The target, an ASCH domain-containing protein from Weissella: MTPVVIDELAELVVKDKKVGTTSAVSLYEHDEPMPYVGALSIVLNSAEQPVAVIEATQVEKIRFDDVTPEHARLEGEGDLSLSYWRQVHKDIFESLFQGELGRPFNGDELVIFETFKRVF

The starting binder, a 119-residue nanobody: EVQLVESGGGVVQPGGSLRLSCAASGFTFSNFYMSWVRQAPGKGPEWVSSISKGSDETLYADSVKGRFTISRDNSKNTLYLQMNSLRPEDTALYYCAKEGRGPLNKLYSSQGTLVTVSS

Co-folded model of the target and the binder:
């Protein structure tokens, strides 16, 4: 992820335009817990500075290919379309899977979609 | 389930000391760098300190250098913050935090422990 993209996502959260985020199940360590409702997170910019505090209000585990237009809208990125969301997240997860797991990413992979509210 | 449970907060006079603890469970604590973040009433969050997996690198915000010491005990899955020479401006809710996953850059944190520095 480039510093520009990191800062764009953080600003979307600060402006309450981004209220969802997605992570890939396979990138978690075996004994690493996944997000849960009520979990607090501190959002950082590219300089590692905190810019917001968020609280998970909903957590869904779904196939990448089953992500919906409503999920994409909640992520608040680009033109809010599912096609934009899929291209961006496919690119990101392909890079992470190759770099961290040494294998390809495909649409059957499970992802965790968190809906959240900003509490600061 | 991941749990980060802070303790050691309370009310202390200026110049006093507190030691915060953060007990971690539900993940391999030794695999992650850990951080302390604080949030003063009505203000945004502020990074305080971070410590590497093996404690060989520690980092501090300028506002706390020389007064605060971060440490960890990987055998007890516990993160510590020793806070000395406390000032009223150190009054805040203190969180310990673990690095998160995914494109949004974030730290997973607990509910925090309140430190109040006042006469």
């Amino acid at each position: 992820m480039t510093p520009v993209v990191i800062d764009e996502l953080a600003e979307l959260v600060v402006k309450d335009k981004k209220v969802g985020t997605t992570s890939a199940v396979s990138l978690y360590e075996h004994d690493e817990p996944m997000p849960y409702v009520g979990a607090l997170s501190i959002v950082l910019n590219s300089a590692e500075q905190p810019v917001a505090v968020i609280e998970a209000t909903q957590v869904e585990k779904i196939r990448f290919d089953d992500v919906t237009p409503e999920h994409a809208r909640l992520e608040g990125e680009g033109d809010l379309s599912l096609s934009y969301w899929r291209q961006v997240h496919k690119d990101i997860f392909e890079s992470l899977f190759q770099g961290e797991l040494g294998r390809p990413f495909n649409g059957d992979e499970l992802v965790i979609f968190e809906t959240f509210k900003r509490v600061f | 389930e991941v749990q980060l449970v802070e303790s050691g907060g309370g009310v202390v006079q200026p110049g006093g000391s507190l030691r915060l603890s953060c007990a971690a469970s539900g993940f391999t604590f030794s695999n992650f760098y850990m951080s302390w973040v604080r949030q003063a009433p009505g203000k945004g969050p502020e990074w305080v300190s971070s410590i590497s997996k093996g404690s060989d690198e520690t980092l501090y915000a300028d506002s706390v250098k020389g007064r605060f010491t971060i440490s960890r005990d990987n055998s007890k899955n516990t993160l510590y913050l020793q806070m000395n020479s406390l000032r009223p401006e150190d009054t805040a809710l203190y969180y310990c935090a673990k690095e998160g996953r995914g494109p949004l850059n974030k730290l997973y944190s607990s509910q925090g422990t309140l430190v109040t520095v006042s006469s």

The site centred on a target strand from Leu40 to Leu44, which made backbone hydrogen bonds with the binder's Asn105, Leu107 and Ser109. Nearby on the target lay a largely hydrophobic pocket and an acidic loop carrying Asp31 and Glu32. All structures and outcomes here were computed, not measured. Numbering is sequential along each chain, with no antibody scheme, and residues are the binder's unless assigned to the target.

## Step 1: Gly26 and Tyr108

If histidine stood in place of Gly26 and leucine in place of Tyr108, the binder was predicted to bind about equally well. Position 26 only grazed the target either way. Leu108 gave up a hydrogen bond to target Glu114 for packing against target Ala39, perhaps an even trade. The starting sequence remained the working design.

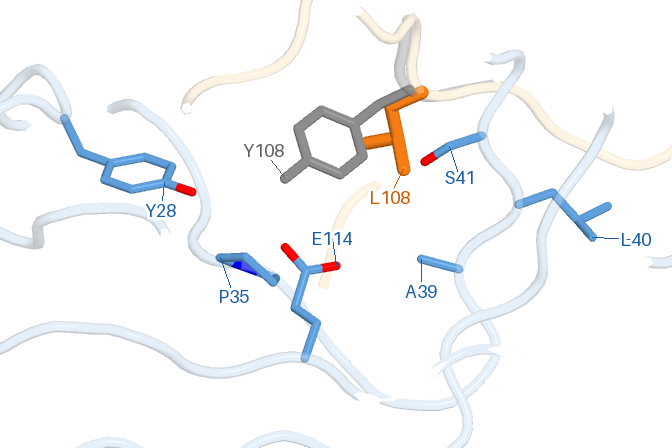
Leucine (orange) in place of Tyr108 (gray), with target residues including Ala39 and Glu114 in blue. Here and below, any dashes link polar atoms that lie close in one sampled model; the text goes by what most predictions agree on, which may be fewer bonds.

## Step 2: Leu104

Modelling suggested that arginine in place of Leu104 severely hindered recognition. The leucine had sat in the pocket formed by target Leu9, Val13, Lys18, Thr21, Val43 and Phe116. With arginine, no reliable complex emerged, probably because a long, charged side chain suited that greasy space poorly.

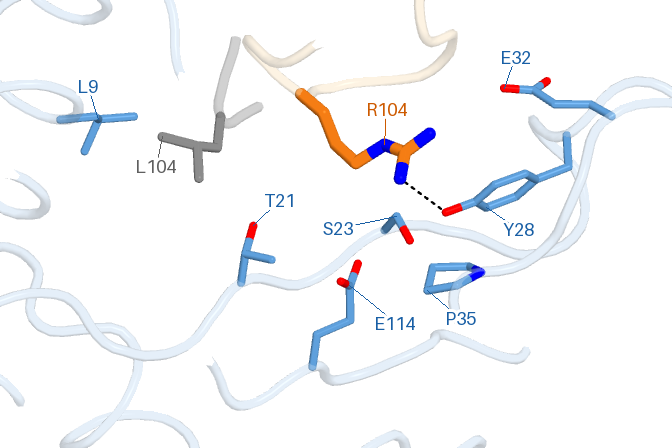
Arginine in place of Leu104, with target Leu9, Thr21 and Glu114.

## Step 3: Asn105 and Tyr108

With tyrosine in place of Asn105 and lysine in place of Tyr108, predicted binding was far weaker. Asn105 had hydrogen-bonded to the backbone of target Leu44 and Asn45, and Tyr108 to target Glu114. The variant could not be placed with confidence, so neither substitution could be singled out.

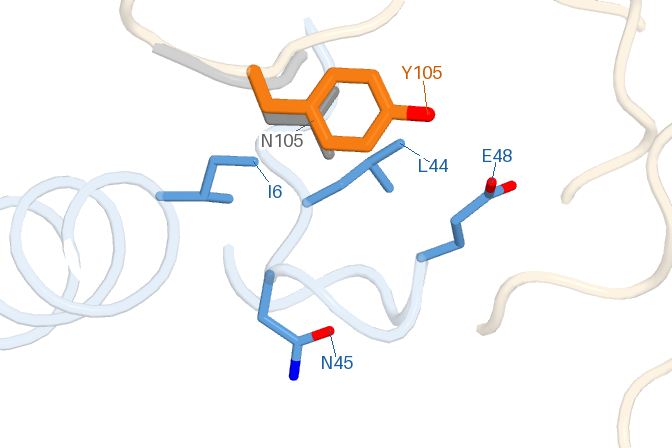
Tyrosine in place of Asn105, with target Ile6, Leu44, Asn45 and Glu48.

## Step 4: Thr28, Gly102 and Tyr108

The mutant with lysine in place of Thr28, histidine in place of Gly102 and serine in place of Tyr108 was expected to bind far less avidly than the working design. Thr28 and Tyr108 had hydrogen-bonded to target Asp31 and Glu114 respectively, while Gly102 had brushed target Thr22 and Ser23. There was no trustworthy structure to show which substitution mattered.

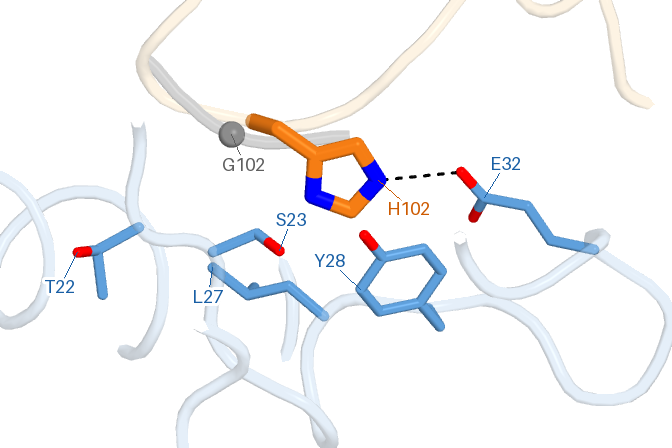
Histidine in place of Gly102, with target Thr22, Ser23 and Tyr28.

## Step 5: Leu104

If aspartate stood in place of Leu104, the binder was predicted to bind worse. It formed a salt bridge with target Lys18 and a hydrogen bond with target Thr21, but sat near the like charge of target Glu75, and Pro103 lost contact with target Met1. The polar contacts apparently did not repay the lost hydrophobic packing.

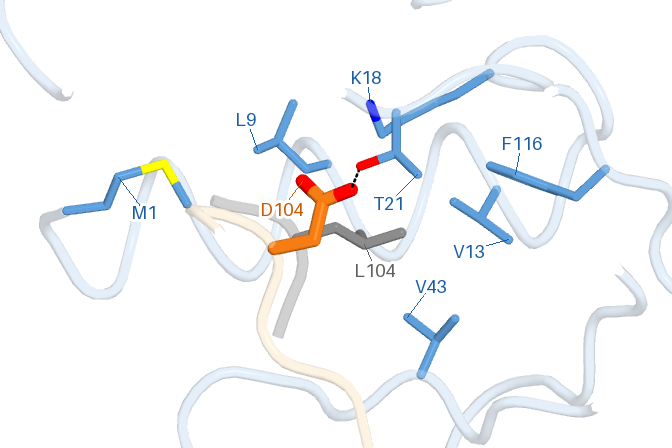
Aspartate in place of Leu104, with target Lys18, Thr21 and Phe116.

## Step 6: Gly102

Modelling suggested that asparagine in place of Gly102 greatly hindered recognition, leaving no dependable pose. The glycine had only skimmed target Thr22 and Ser23, so its value probably lay in its small size or in a backbone conformation that other residues adopt poorly.

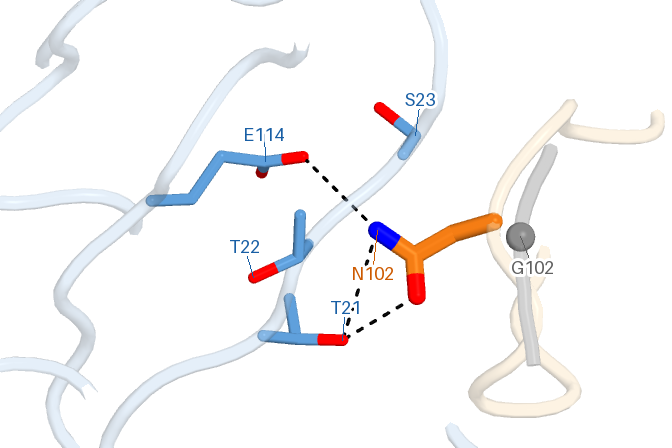
Asparagine in place of Gly102, with target Thr21, Thr22, Ser23 and Glu114.

## Step 7: Phe27, Arg101 and Leu104

With methionine in place of Phe27, lysine in place of Arg101 and phenylalanine in place of Leu104, computed binding was far poorer. Phe27 had rested on target Pro33, Arg101 had engaged target Tyr28 and Glu32, and Leu104 had occupied the pocket. Each substitution kept its chemical class, hinting that shape mattered, but the new pose was too uncertain to say where.

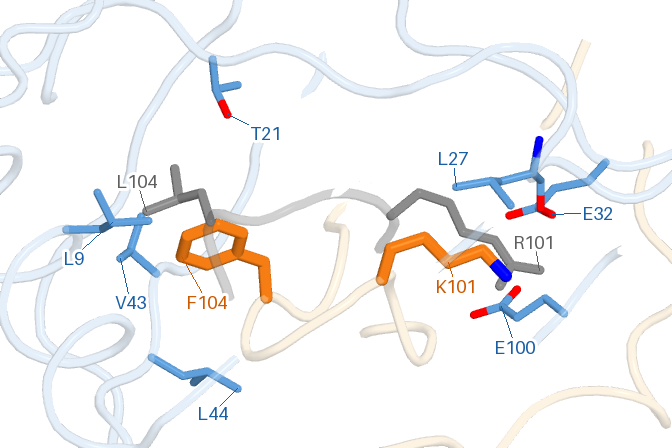
Phenylalanine in place of Leu104 and lysine in place of Arg101, laid onto the earlier pose, with target Leu9, Glu32 and Val43.

## Step 8: Asn105, Leu107 and Tyr108

The mutant with aspartate in place of Asn105, glutamate in place of Leu107 and phenylalanine in place of Tyr108 was expected to bind far less avidly, and had no convincing pose. Acids now occupied positions that had packed against target Leu44, and the hydroxyl available to target Glu114 was gone. Either could have contributed.

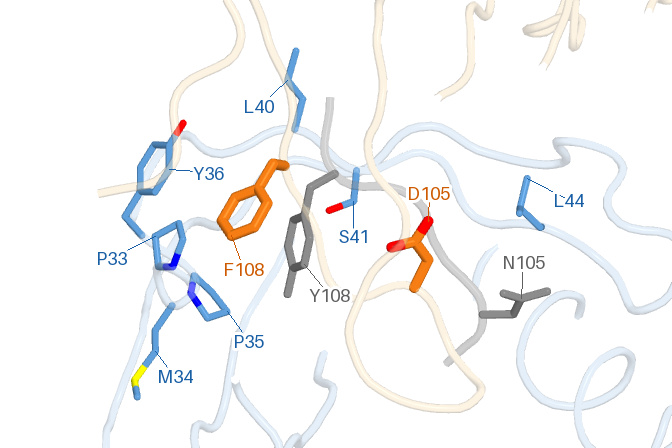
Aspartate in place of Asn105 and phenylalanine in place of Tyr108, laid onto the earlier pose, with target Pro35, Ser41 and Leu44.

## Step 9: Asn105 and Leu107

If serine stood in place of Asn105 and arginine in place of Leu107, the binder was predicted to bind worse. The backbone pairing survived, and Arg107 added a salt bridge to target Glu48, but position 105 lost its hydrogen bond to target Asn45. That loss, or a charge beside target Leu44, may have outweighed the bridge.

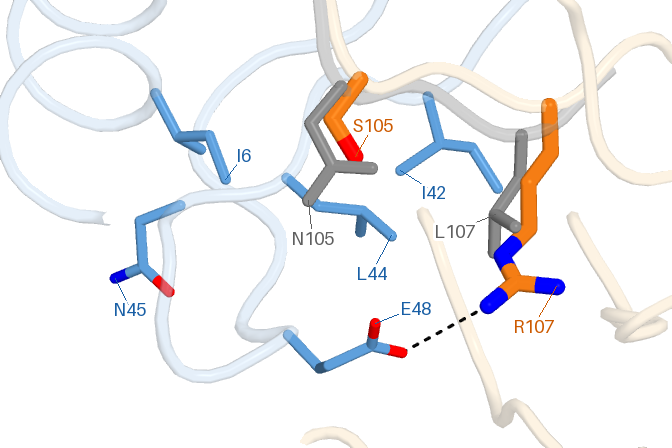
Serine in place of Asn105 and arginine in place of Leu107, with target Leu44, Asn45 and Glu48.

## Step 10: Phe27 and Pro103

Modelling suggested that arginine in place of Phe27 and leucine in place of Pro103 greatly enhanced recognition. Position 27 exchanged packing on target Pro33 for a backbone hydrogen bond to target Asp31. Leu103 kept the proline's contacts with target Met1 and Ile92 and also reached target His89, while Gln111 settled against target Leu40. Positive charge by the acidic loop and fuller packing could both have helped. This became the working design.

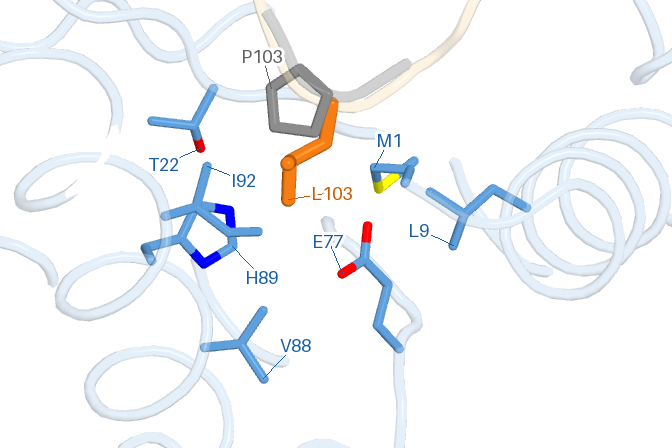
Leucine in place of Pro103, with target Met1, His89 and Ile92.

## Step 11: Tyr33, Asn105 and Lys106

With lysine in place of Tyr33, tyrosine in place of Asn105 and arginine in place of Lys106, predicted binding improved. Position 33, previously without a steady partner, formed a salt bridge with target Glu48. Tyr105 packed against that same glutamate and kept the contacts with target Ile6 and Leu44, though not the bond to target Asn45. Arg106 retained the bridge to target Glu114 and added a hydrogen bond to target Ser41.

All three were carried forward, their contributions unresolved. Tyr105 had also appeared in step 3, so a poor combination need not condemn each of its members.

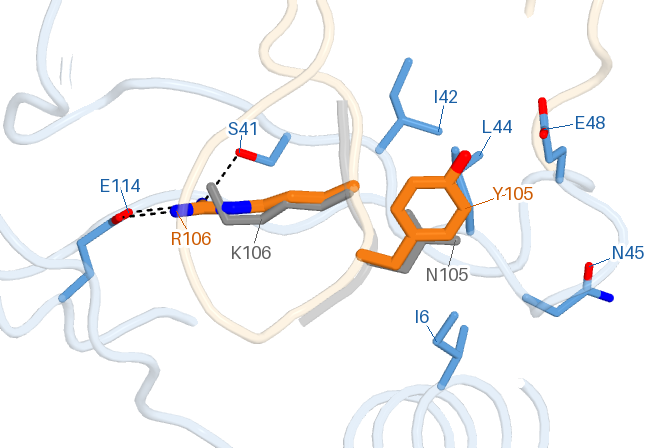
Tyrosine in place of Asn105 and arginine in place of Lys106, with target Ser41, Leu44, Glu48 and Glu114.

## Step 12: Asn31

The mutant with histidine in place of Asn31 was expected to bind more avidly than the working design. Histidine kept the hydrogen bond to target Glu29 and also packed against it, which may explain the gain. Elsewhere, Arg101 stopped packing on target Glu32, and Ser109 traded a hydrogen bond to target Leu40 for packing. His31 joined the working design.

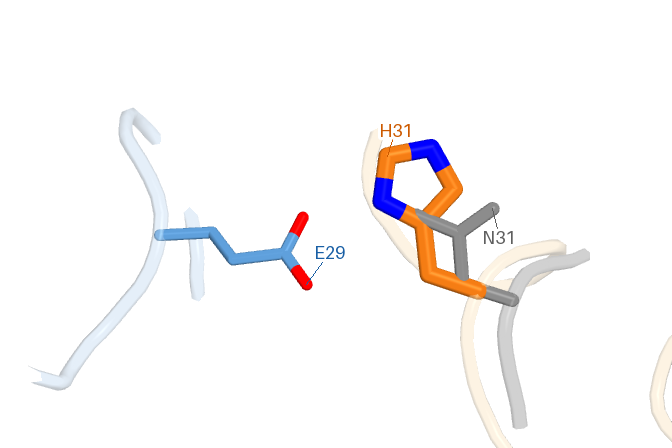
Histidine in place of Asn31, with target Glu29.

## Step 13: His31, Gly102 and Tyr105

If serine stood in place of His31, lysine in place of Gly102 and leucine in place of Tyr105, the binder was predicted to bind far worse. Ser31 let go of target Glu29, and Leu105 of target Glu48. Lys102 pressed on target Ser23, while Arg101 and Tyr108 lost their contacts with target Tyr28. The damage could have had several sources.

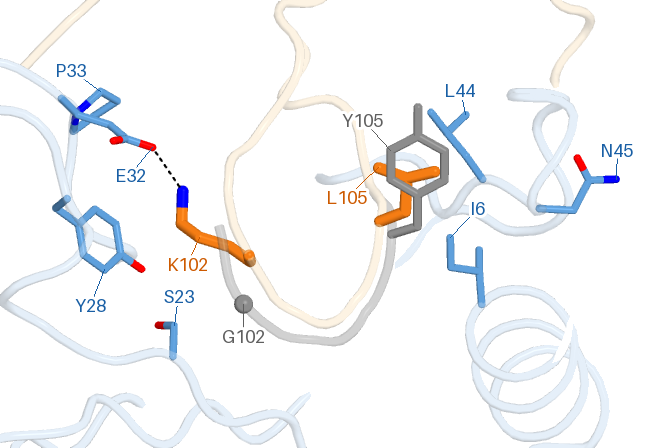
Leucine in place of Tyr105 and lysine in place of Gly102, with target Ile6, Ser23, Tyr28 and Leu44.

## Step 14: Thr28 and Phe32

Modelling suggested that histidine in place of Thr28 and arginine in place of Phe32 strongly hindered recognition. His28 added packing on target Glu29, but Arg32 found no steady partner where the phenylalanine had lain against target Glu32. Gln39 and Pro45 also parted from target Phe120, although Arg101 gained a bridge to target Glu100. Simply adding positive charge near the acidic loop seemed insufficient.

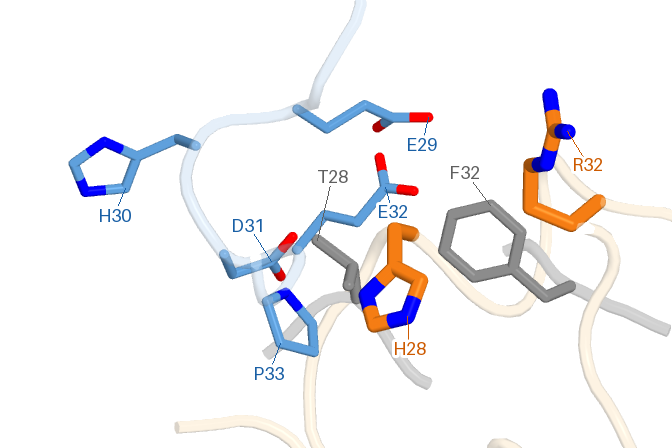
Histidine in place of Thr28 and arginine in place of Phe32, with target Glu29 through Pro33.

## Step 15: Leu104 and Leu107

With tryptophan in place of Leu104 and phenylalanine in place of Leu107, computed binding was far weaker. Trp104 reached target Ser41 and Ile54 but lost target Leu9, Val13 and Lys18. The binder shifted, and the backbone of position 107 paired with target Leu40 instead of target Ile42. The added bulk may have forced the strands out of register.

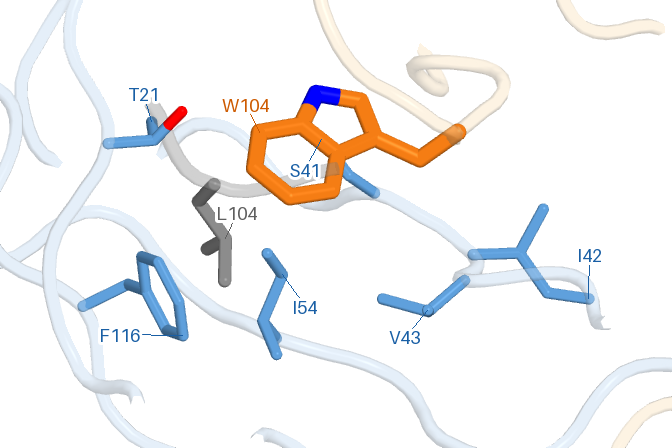
Tryptophan in place of Leu104, the old binder laid onto the new pose, with target Val43, Ile54 and Phe116.

## Step 16: Lys33

The mutant with arginine in place of Lys33 was expected to bind far less avidly. Despite the conserved charge, the salt bridge to target Glu48 vanished, as did the packing of Tyr95 on target Ile42 and of Ser109 on target Leu40. Lysine's reach and smaller tip probably fitted this spot better.

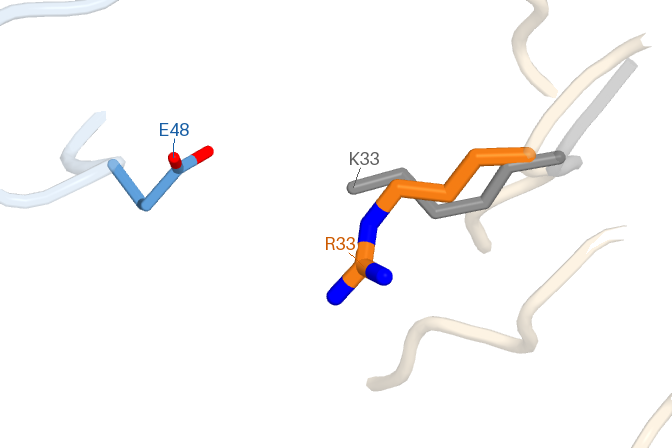
Arginine in place of Lys33, with target Glu48.

## Step 17: Arg27 and Leu107

If phenylalanine stood in place of Arg27 and methionine in place of Leu107, the binder was predicted to bind far worse. Met107 reproduced the leucine's contacts, whereas Phe27 lost the salt bridge that arginine by then made with target Asp31, and neighbouring contacts rearranged. That pointed toward position 27 without clearing the methionine.

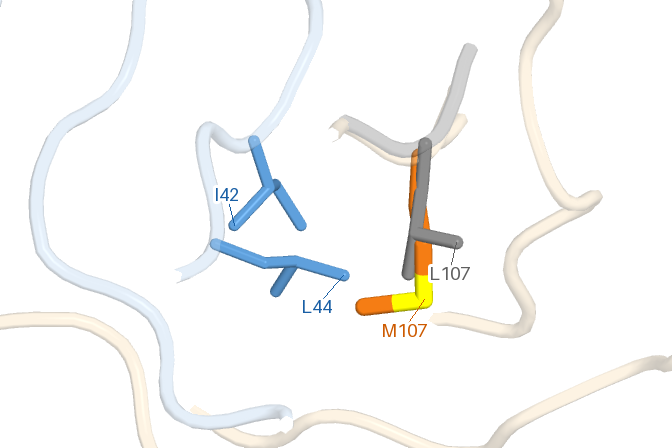
Methionine in place of Leu107, with target Ile42 and Leu44.

## Step 18: Gly102

Modelling suggested that valine in place of Gly102 sharply hindered recognition. Valine packed against target Thr21, but the binder moved, separating Lys98 from target Glu32, Leu103 from target His89 and Tyr95 from target Ile42. As with asparagine, the loop seemed unable to accommodate a side chain here.

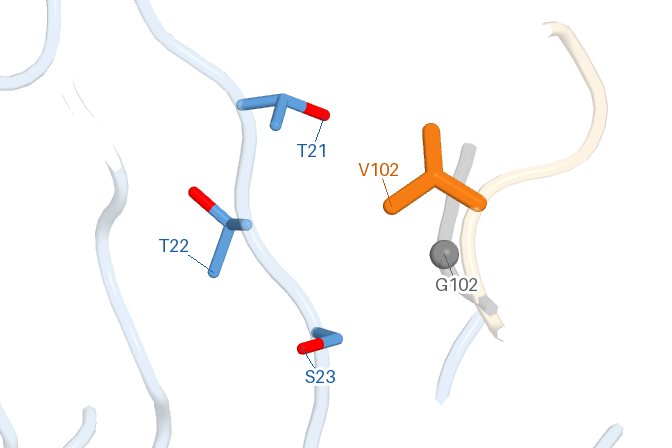
Valine in place of Gly102, with target Thr21, Thr22 and Ser23.

## What the target wanted

The best design came from step 12 and was predicted to bind far better than the start, carrying Arg27, His31, Lys33, Leu103, Tyr105 and Arg106: EVQLVESGGGVVQPGGSLRLSCAASGRTFSHFKMSWVRQAPGKGPEWVSSISKGSDETLYADSVKGRFTISRDNSKNTLYLQMNSLRPEDTALYYCAKEGRGLLYRLYSSQGTLVTVSS

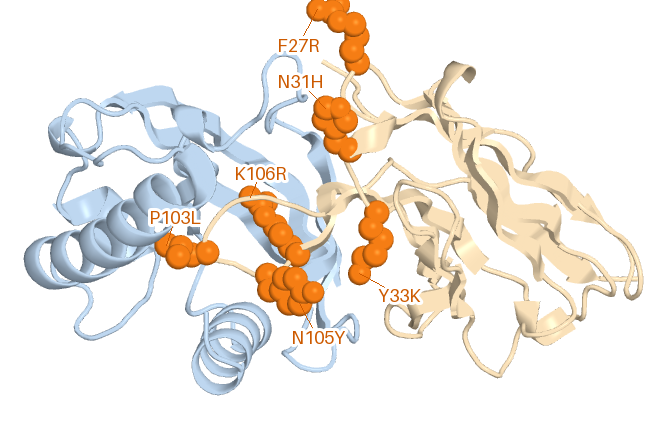
The final complex, with the target pale blue, the binder pale orange and side chains that differ from the start as orange spheres.

The predictions favored a binder whose backbone at 105, 107 and 109 paired with the target strand, with glycine at 102, leucine at 103 against target His89 and Ile92, and leucine at 104 in the pocket. Along the strand, the favored combination had tyrosine at 105, arginine at 106 facing target Glu114, and leucine at 107. Val37, Pro45 and Trp47 supplied further hydrophobic packing, though they were never varied.

At the acidic patches, the predictions favored well-placed partners: Arg27 for target Asp31, His31 for target Glu29, Lys33 for target Glu48, and Phe32, Lys98 and Arg101 around target Glu32. Of the gains, only His31 was tested alone. The clearest things to avoid were a side chain at 102, a charge at 104 and arginine at 33. Aromatic residues at 104 and charged or bulky ones at 107 also fared poorly, though only in combinations.